Client: How does a nanobody grip a mostly helical site where greasy side chains lie among charged ones and beside a proline-rich loop? My target is a DUF7803 domain-containing protein from land plants.

Target sequence: MEETILVGDDLMLGPPSPLIPPDIASHVLEGVELCDGILKKLFLCLQINDIEPFCQDEIALYRRCAENRDKELRQRIEESERKLGQLMPEKDAKERATQLQSEVTLLERRLVLASGMQGMEGFRQRWSLHGCLQDTKKRLEALEQGVEKRKPDDERIIQEPHSKKGWRLWQ

Starting nanobody: EVQLVESGGGLVQPGGSLRLSCVGSGRIFNIFFIGWYRQAPGQEPEFLARIFSGGVTNYADSVKGRFTISRDLAKSTVYLQMDYLKPEDTAVYYCNALGAGPFAFAWGQGTQVTVSS

Predicted complex (target, then binder):
Amino acid sequence: MEETILVGDDLMLGPPSPLIPPDIASHVLEGVELCDGILKKLFLCLQINDIEPFCQDEIALYRRCAENRDKELRQRIEESERKLGQLMPEKDAKERATQLQSEVTLLERRLVLASGMQGMEGFRQRWSLHGCLQDTKKRLEALEQGVEKRKPDDERIIQEPHSKKGWRLWQ
Amino acid sequence: EVQLVESGGGLVQPGGSLRLSCVGSGRIFNIFFIGWYRQAPGQEPEFLARIFSGGVTNYADSVKGRFTISRDLAKSTVYLQMDYLKPEDTAVYYCNALGAGPFAFAWGQGTQVTVSS
């Protein structure tokens, strides 16, 4: 291969891949199929053919695998936020909710600003921002659902922090 | 529009170090990860390390502790620092970028690393 090989999906047939929050990443990613085997087959195909159109079967397999991967990742992110809301110290959970709400507000502002951008680049940016906004809203919703499931008593099980930078359930 | 160019390969003696660079050009939206793979002659590509868009890193067990992936967002560059190199590390090293957006993935052309005395 003499040049960078690029594969585009200009149809944007679903939401963009989720951002993996660093503080829950080890749990979210553990055991998830990241499509490495399919990516290897695609890489080998492109080495032989050097032209994207000749590897469409491998590309279609990757897209299907990536859809399933992203569904699993989103599910794990939501479950992790829900567990954090239920199990982390209530002060930390409320602080996290405030941080997520601030991110929602920032993304809403960016999306308004992107509404004036033209052409395919404008569409791609709005598509990416909208996906991130929806994901962040779902994280906040899951966290708040976890907070609502806390026992009324003050006998909650509190997980010890596993990092120097605050509360983490897995690290 | 998105291009990845690897550099920094070369000949190095066992125990030596190299730093590979992967420079991205063009506008990349919604990158899931950028990573490094290698392929020795007659072998299948082997995953080495990746860095997700949020900064989380992930390493193959075979290189954990010897290789370090990092990035400089201002330069659109991802690095692979390789320490304590062995003859078994001899291969062509490739970077790739993965996302679900307009560019599902991109692969660079590769850079040769040769570890020999």

Consultant: It has to cover the hydrophobic surface while giving buried polar groups partners. All structures and outcomes here are predictions, untested by experiment. Numbering runs sequentially along each chain, without an antibody scheme, and mutations are always in the binder.

Client: The first candidate has N to S at position 30, S to G at 53, G to V at 54 and A to P at 100. A100 in CDR3 rests on target P16 and S17; the others only graze the target.

Consultant: It scores far below the start, with no reliable pose. Proline may distort CDR3, but the four mutations cannot be separated.

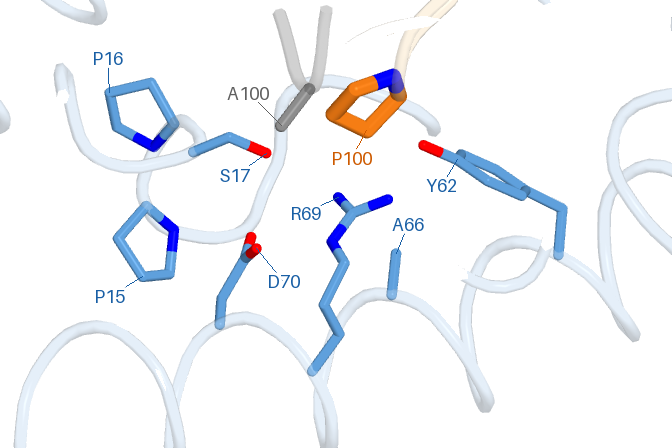
A to P at position 100 near target P16 and S17, with the old side chain gray, the new orange and target residues blue. Throughout, dashed lines are the polar contacts of just the one model drawn; the text counts only contacts that most of the models share.

Client: What about R to L at position 50 in CDR2? The arginine touches target L34 and forms a salt bridge with D36.

Consultant: That is predicted to weaken binding greatly. No convincing complex emerges, probably because leucine cannot pair with the aspartate.

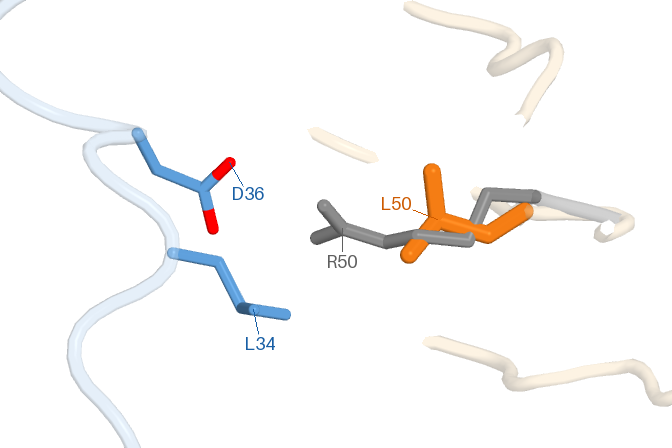
R to L at position 50, overlaid on the earlier pose beside target L34 and D36.

Client: And F to V at position 32 with F to M at 33, in CDR1? F32 lies against target S17, I20, R69 and L73, while F33 brushes L39.

Consultant: The pair underperforms badly in silico, leaving placement uncertain. Valine may be too small to replace the ring at 32.

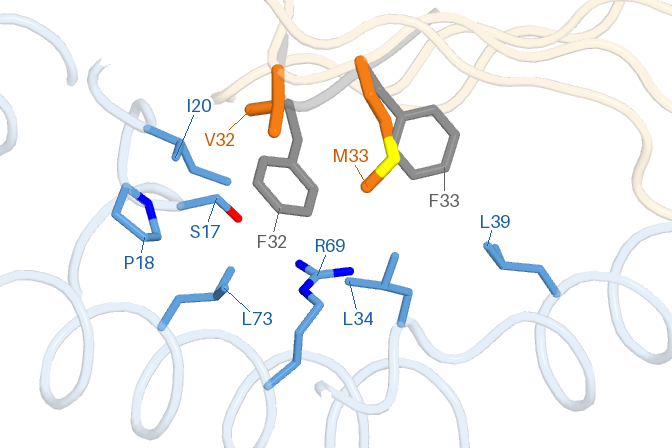
F to V at position 32 and F to M at 33, near target I20, L39 and L73.

Client: Take N to D at position 30, F to Y at 52, V to L at 56 and G to S at 101. F52 meets target L29, V56 meets P22 and A25, and the others are marginal.

Consultant: This candidate is much less likely to bind, by the model. Without a dependable pose, the cause stays open.

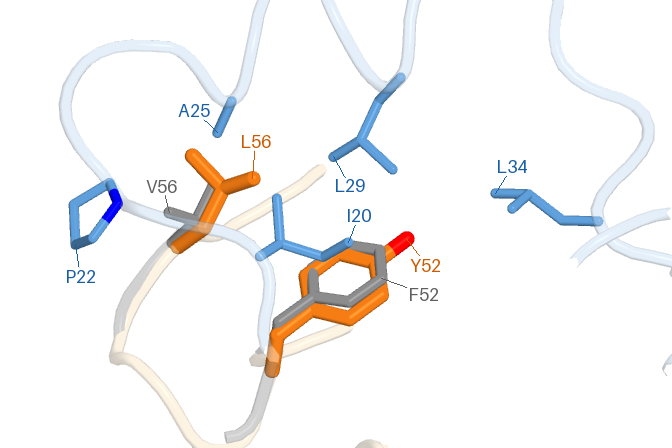
F to Y at position 52 and V to L at 56, overlaid on the earlier pose near target P22, A25 and L29.

Client: How about R to K at position 50, the partner of target D36, with F to L at 103, a CDR3 residue lacking steady contact?

Consultant: It scores far below the start and has no settled pose. Keeping the charge is insufficient here, though either mutation could be responsible.

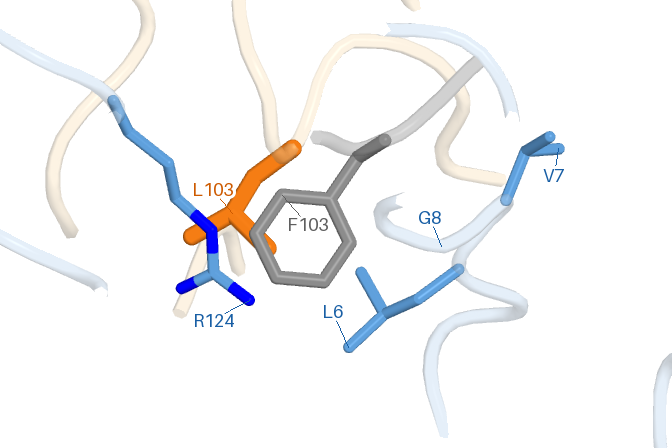
F to L at position 103, near target L6, V7 and G8.

Client: Next is F to M at position 29 with L to D at 98. F29 in CDR1 touches target R124 and Q125; L98 in CDR3 touches L39 and Y62.

Consultant: Predicted binding diminishes sharply, with no trustworthy complex. Burying a carboxylate against that hydrophobic patch is a plausible cost.

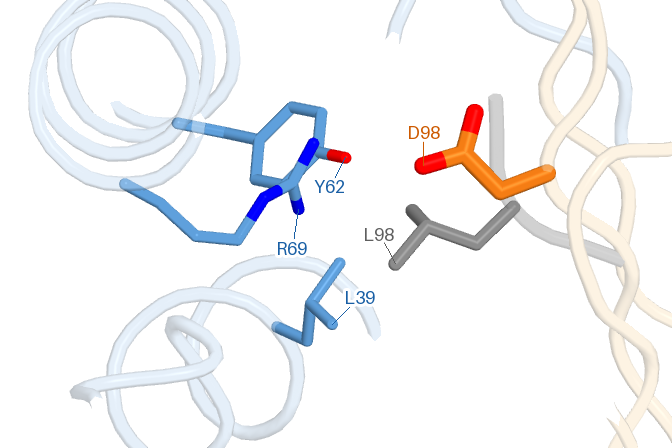
L to D at position 98, overlaid on the earlier pose near target L39 and Y62.

Client: What of F to L at position 29, again beside target R124 and Q125, with A to D at 106, which has no regular partner in CDR3's contact area?

Consultant: It scores level with the start, which remains the running best. Neither new residue holds a contact, but the pose shifts, bringing binder P102 to target G8, and binder F105 to target G8 and I59. The ring at 29 seems dispensable.

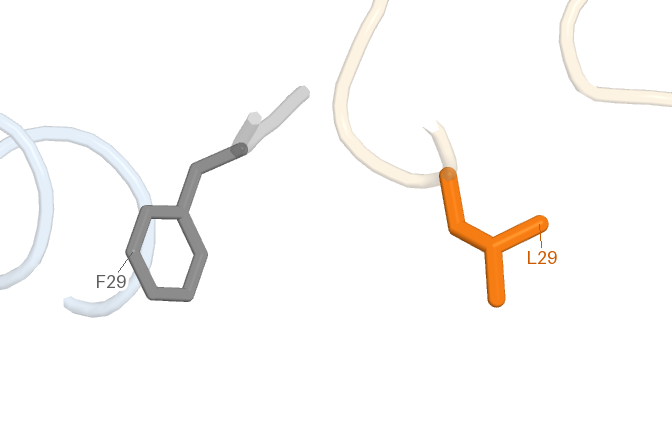
F to L at position 29, with the old binder overlaid on the new pose.

Client: And F to S at position 103 alone, where the ring has no steady partner?

Consultant: It underperforms severely in silico and yields no clear pose. The contacts do not explain this; perhaps the ring supports CDR3's shape.

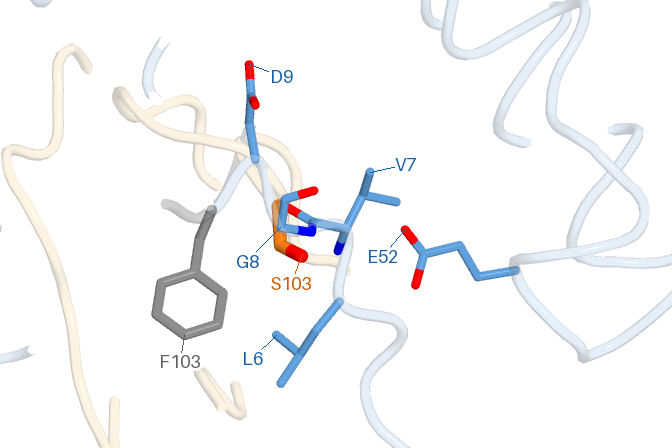
F to S at position 103, overlaid on the earlier pose near target L6, V7 and G8.

Client: Consider N to Y at position 30 and F to Y at 32. N30 skims target P16, S17 and S128; F32 sits among S17, I20, R69 and L73.

Consultant: Together they score far below the start. Y30 reaches target R124 and S128 and hydrogen-bonds to the Q125 backbone, but Y32 loses target I20. Its hydroxyl may fit poorly, though neither mutation is isolated.

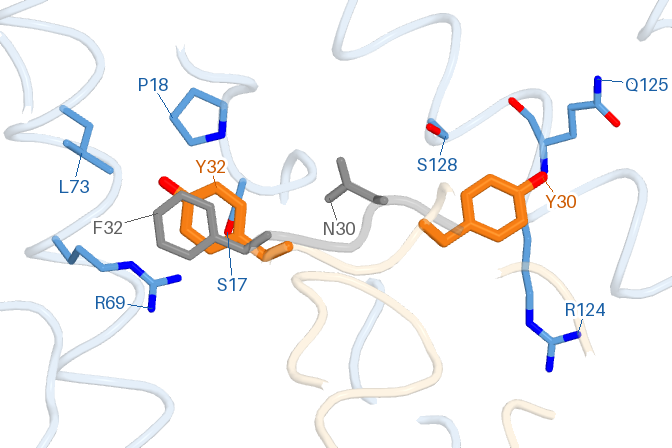
F to Y at position 32 and N to Y at 30, near target R69, L73 and Q125.

Client: What does F to W at position 52 do? That CDR2 ring leans on target L29.

Consultant: It is predicted to diminish binding drastically. No reliable pose remains, suggesting that tryptophan is too bulky here.

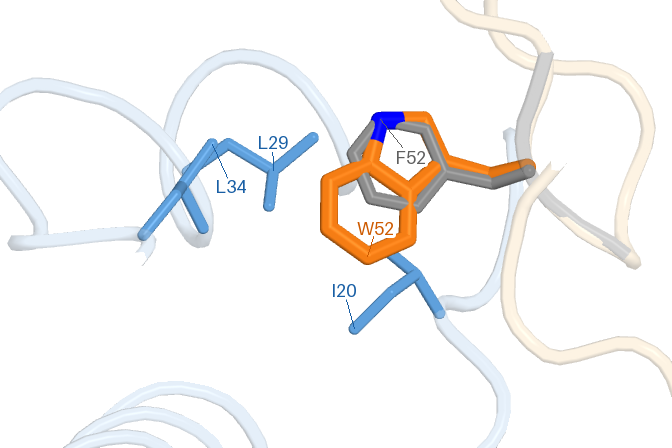
F to W at position 52, overlaid on the earlier pose near target I20, L29 and L34.

Client: And P to F at position 102? This CDR3 proline contacts target W127.

Consultant: It outperforms the start in silico and becomes the running best. F102 lies against target D10 and R63, and binder A100 gains backbone hydrogen bonding to target S17, although binder F105 leaves target L42. Replacing proline may let the loop settle while adding aromatic surface.

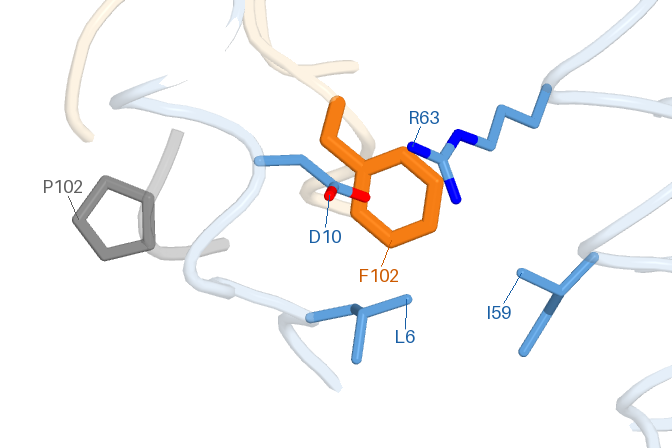
P to F at position 102 near target D10 and R63, with the old binder overlaid on the new pose.

Client: From there, what about S to V at position 53 in CDR2, which grazes target L19?

Consultant: It scores far below the running best. V53 meets target I20, but binder V56 loses I20, binder R27 loses target E121, and binder A100 loses its bond to the target S17 backbone. The branched side chain may displace its neighbours.

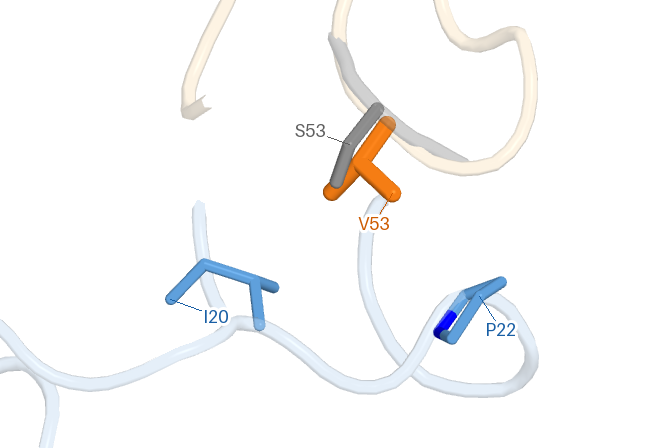
S to V at position 53 near target I20 and P22, with the old binder overlaid on the new pose.

Client: Take N to S at position 30 and A to F at 104. N30 lightly touches target R124, W127 and S128; A104 in CDR3 brushes V7.

Consultant: The pair is predicted to strengthen binding, and both carry forward. S30 hydrogen-bonds to target S128, and F104 covers target L6. Binder Y94 gains a hydrogen bond to target Q47 and binder F105 gains target L39 and L42, while binder F102 leaves target R63. Better polar fit, added hydrophobic surface or both could explain it.

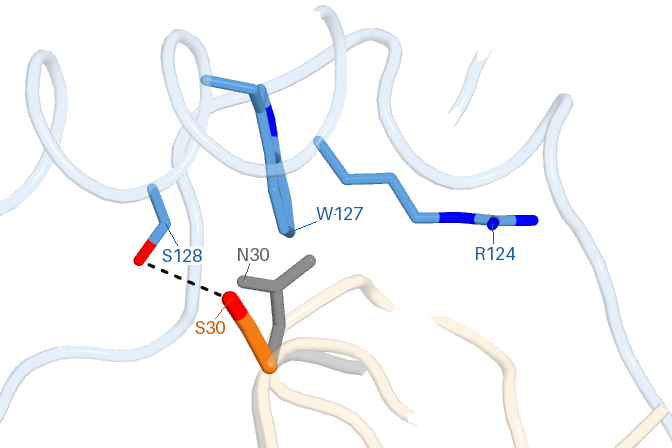
N to S at position 30, near target R124, W127 and S128.

Client: Next come I to T at position 28, F to S at 29, L to A at 98 and A to G at 100. I28 has no steady partner; the others respectively meet target R124, L39 and Y62, and P16 and S17.

Consultant: Predicted binding is about unchanged, so the running best stays. T28, S29 and A98 contact little or nothing, while G100 still bonds to target S17. Binder Y94 loses target Q47, but gains such as binder F103 against target R63 and A66 may compensate.

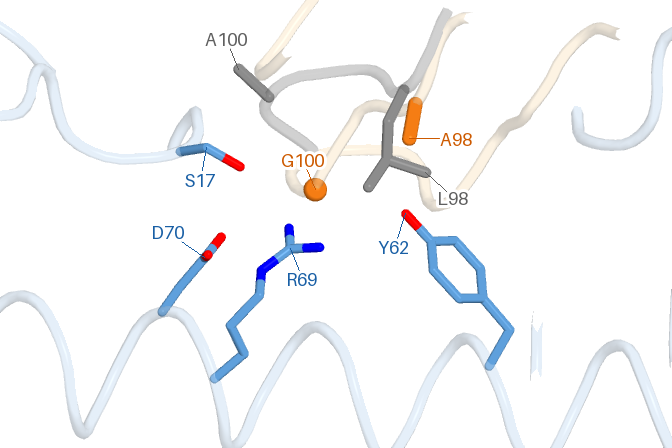
A to G at position 100 and L to A at 98 near target S17 and Y62, with the old binder overlaid on the new pose.

Client: How about F to M at position 32, F to L at 33, L to T at 98 and F to L at 102? In order, these touch target S17 and R69, L39 faintly, L39 and Y62, and now A66.

Consultant: This candidate heavily underperforms the running best in silico. T98 hydrogen-bonds to target Y62, but M32 holds no contact and both new leucines only skim the surface. Losing the rings probably outweighs that bond.

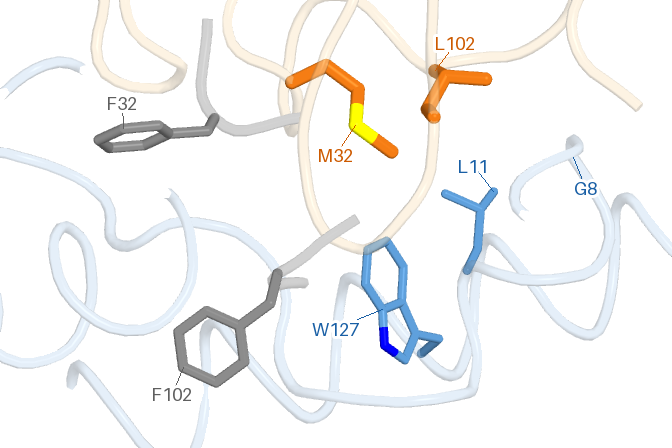
F to L at position 102 and F to M at 32 with target L11 and W127, the old binder overlaid on the new pose.

Client: And F to W at position 29, F to S at 32, R to L at 50 and G to Y at 54? Their respective target partners are R124, S17 and R69, L34 and D36, and, faintly, L19 and P22.

Consultant: Binding is far less likely, by the model, and no pose is credible. Leucine at 50 is already damaging alone in the starting design, so it may suffice.

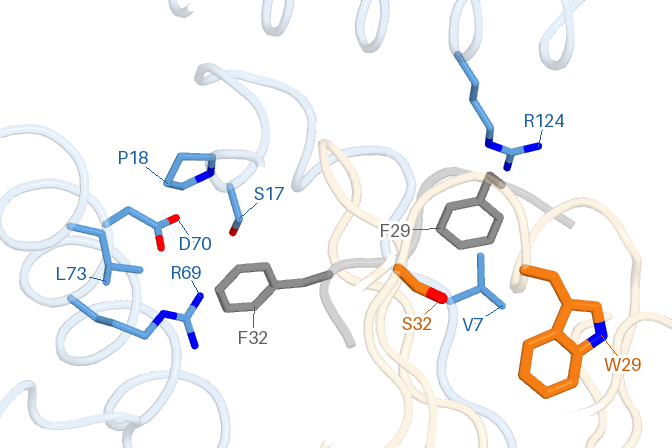
F to S at position 32 and F to W at 29, overlaid on the earlier pose near target S17, R69 and R124.

Client: Consider S to N at position 53, L to A at 98, A to G at 100 and F to P at 105. S53 grazes target L19; the others respectively meet target L39 and Y62, P16 and S17, and L39, L42, F43 and L46.

Consultant: It scores above the running best and replaces it. In a shifted pose, N53 touches target L19 and hydrogen-bonds to the P18 and I20 backbone. A98 meets target L39, G100 bonds to target S17, and P105 nestles against target L39, L42 and Y62. Binder G99 gains a backbone bond to target Y62, while binder F29 and Q109 lose contacts. Since the mutations at 98 and 100 also occur in a neutral candidate, N53 or P105 may drive the gain, but neither is isolated.

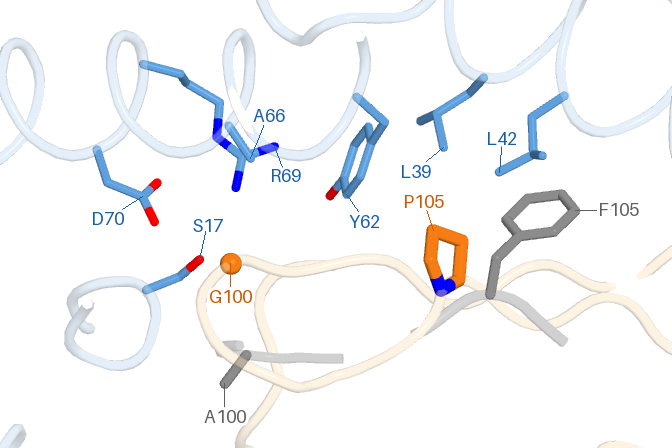
F to P at position 105 and A to G at 100, near target S17, L39, L42 and Y62.

Client: What about G to R at position 99 with F to Y at 103? G99 bonds to target Y62, and F103 now rests on target W127.

Consultant: They are predicted to weaken binding greatly, leaving no dependable pose. Arginine may crowd the loop, though the added hydroxyl could also matter.

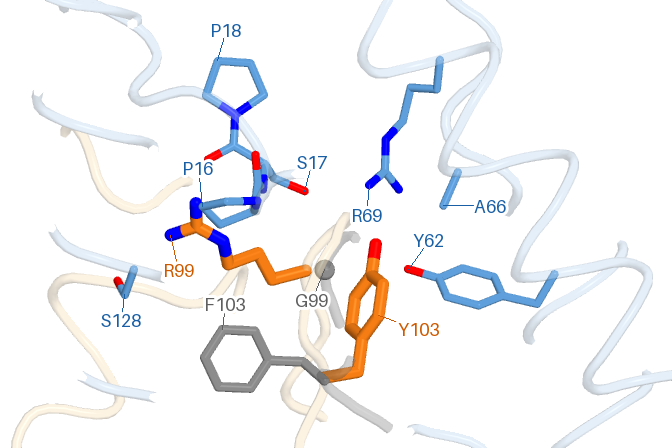
G to R at position 99 and F to Y at 103, overlaid on the earlier pose near target S17, Y62 and R69.

Client: Which design is best overall?

Consultant: The one carrying S30, N53, A98, G100, F102, F104 and P105. It scores far above the start, with a confidently predicted interface.

Final sequence: EVQLVESGGGLVQPGGSLRLSCVGSGRIFSIFFIGWYRQAPGQEPEFLARIFNGGVTNYADSVKGRFTISRDLAKSTVYLQMDYLKPEDTAVYYCNAAGGGFFFPAWGQGTQVTVSS

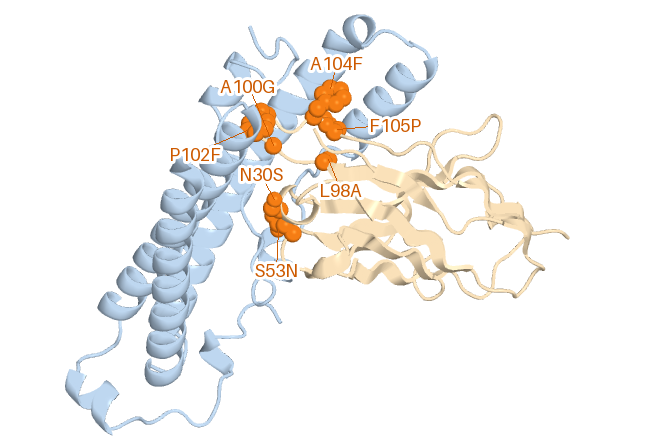
The final complex, with the target pale blue, the binder pale orange and side chains differing from the start as orange spheres.

Client: So what does this target want from a binder?

Consultant: The predictions favor arginine at 50 against target D36, phenylalanine at 32 against target I20, R69 and L73, and phenylalanine at 52 against target L29 and L34. Asparagine at 53 appears to suit the target's loop backbone.

In CDR3, they favor small residues at 98 to 100, with backbone bonds to target Y62 and S17. Phenylalanines at 102 to 104 then cover target L11, F123, W127, L46 and I59, and proline fits at 105. Framework P45, Y94 and W107 cover the patch around target F43, while binder Q39 and Y94 bond to target Q47.

They disfavor leucine at 50, tryptophan at 52, valine at 53 and serine at 103. Less certainly, because the evidence comes from combined mutations, they also disfavor replacing F32 or putting charge at 98 or 99.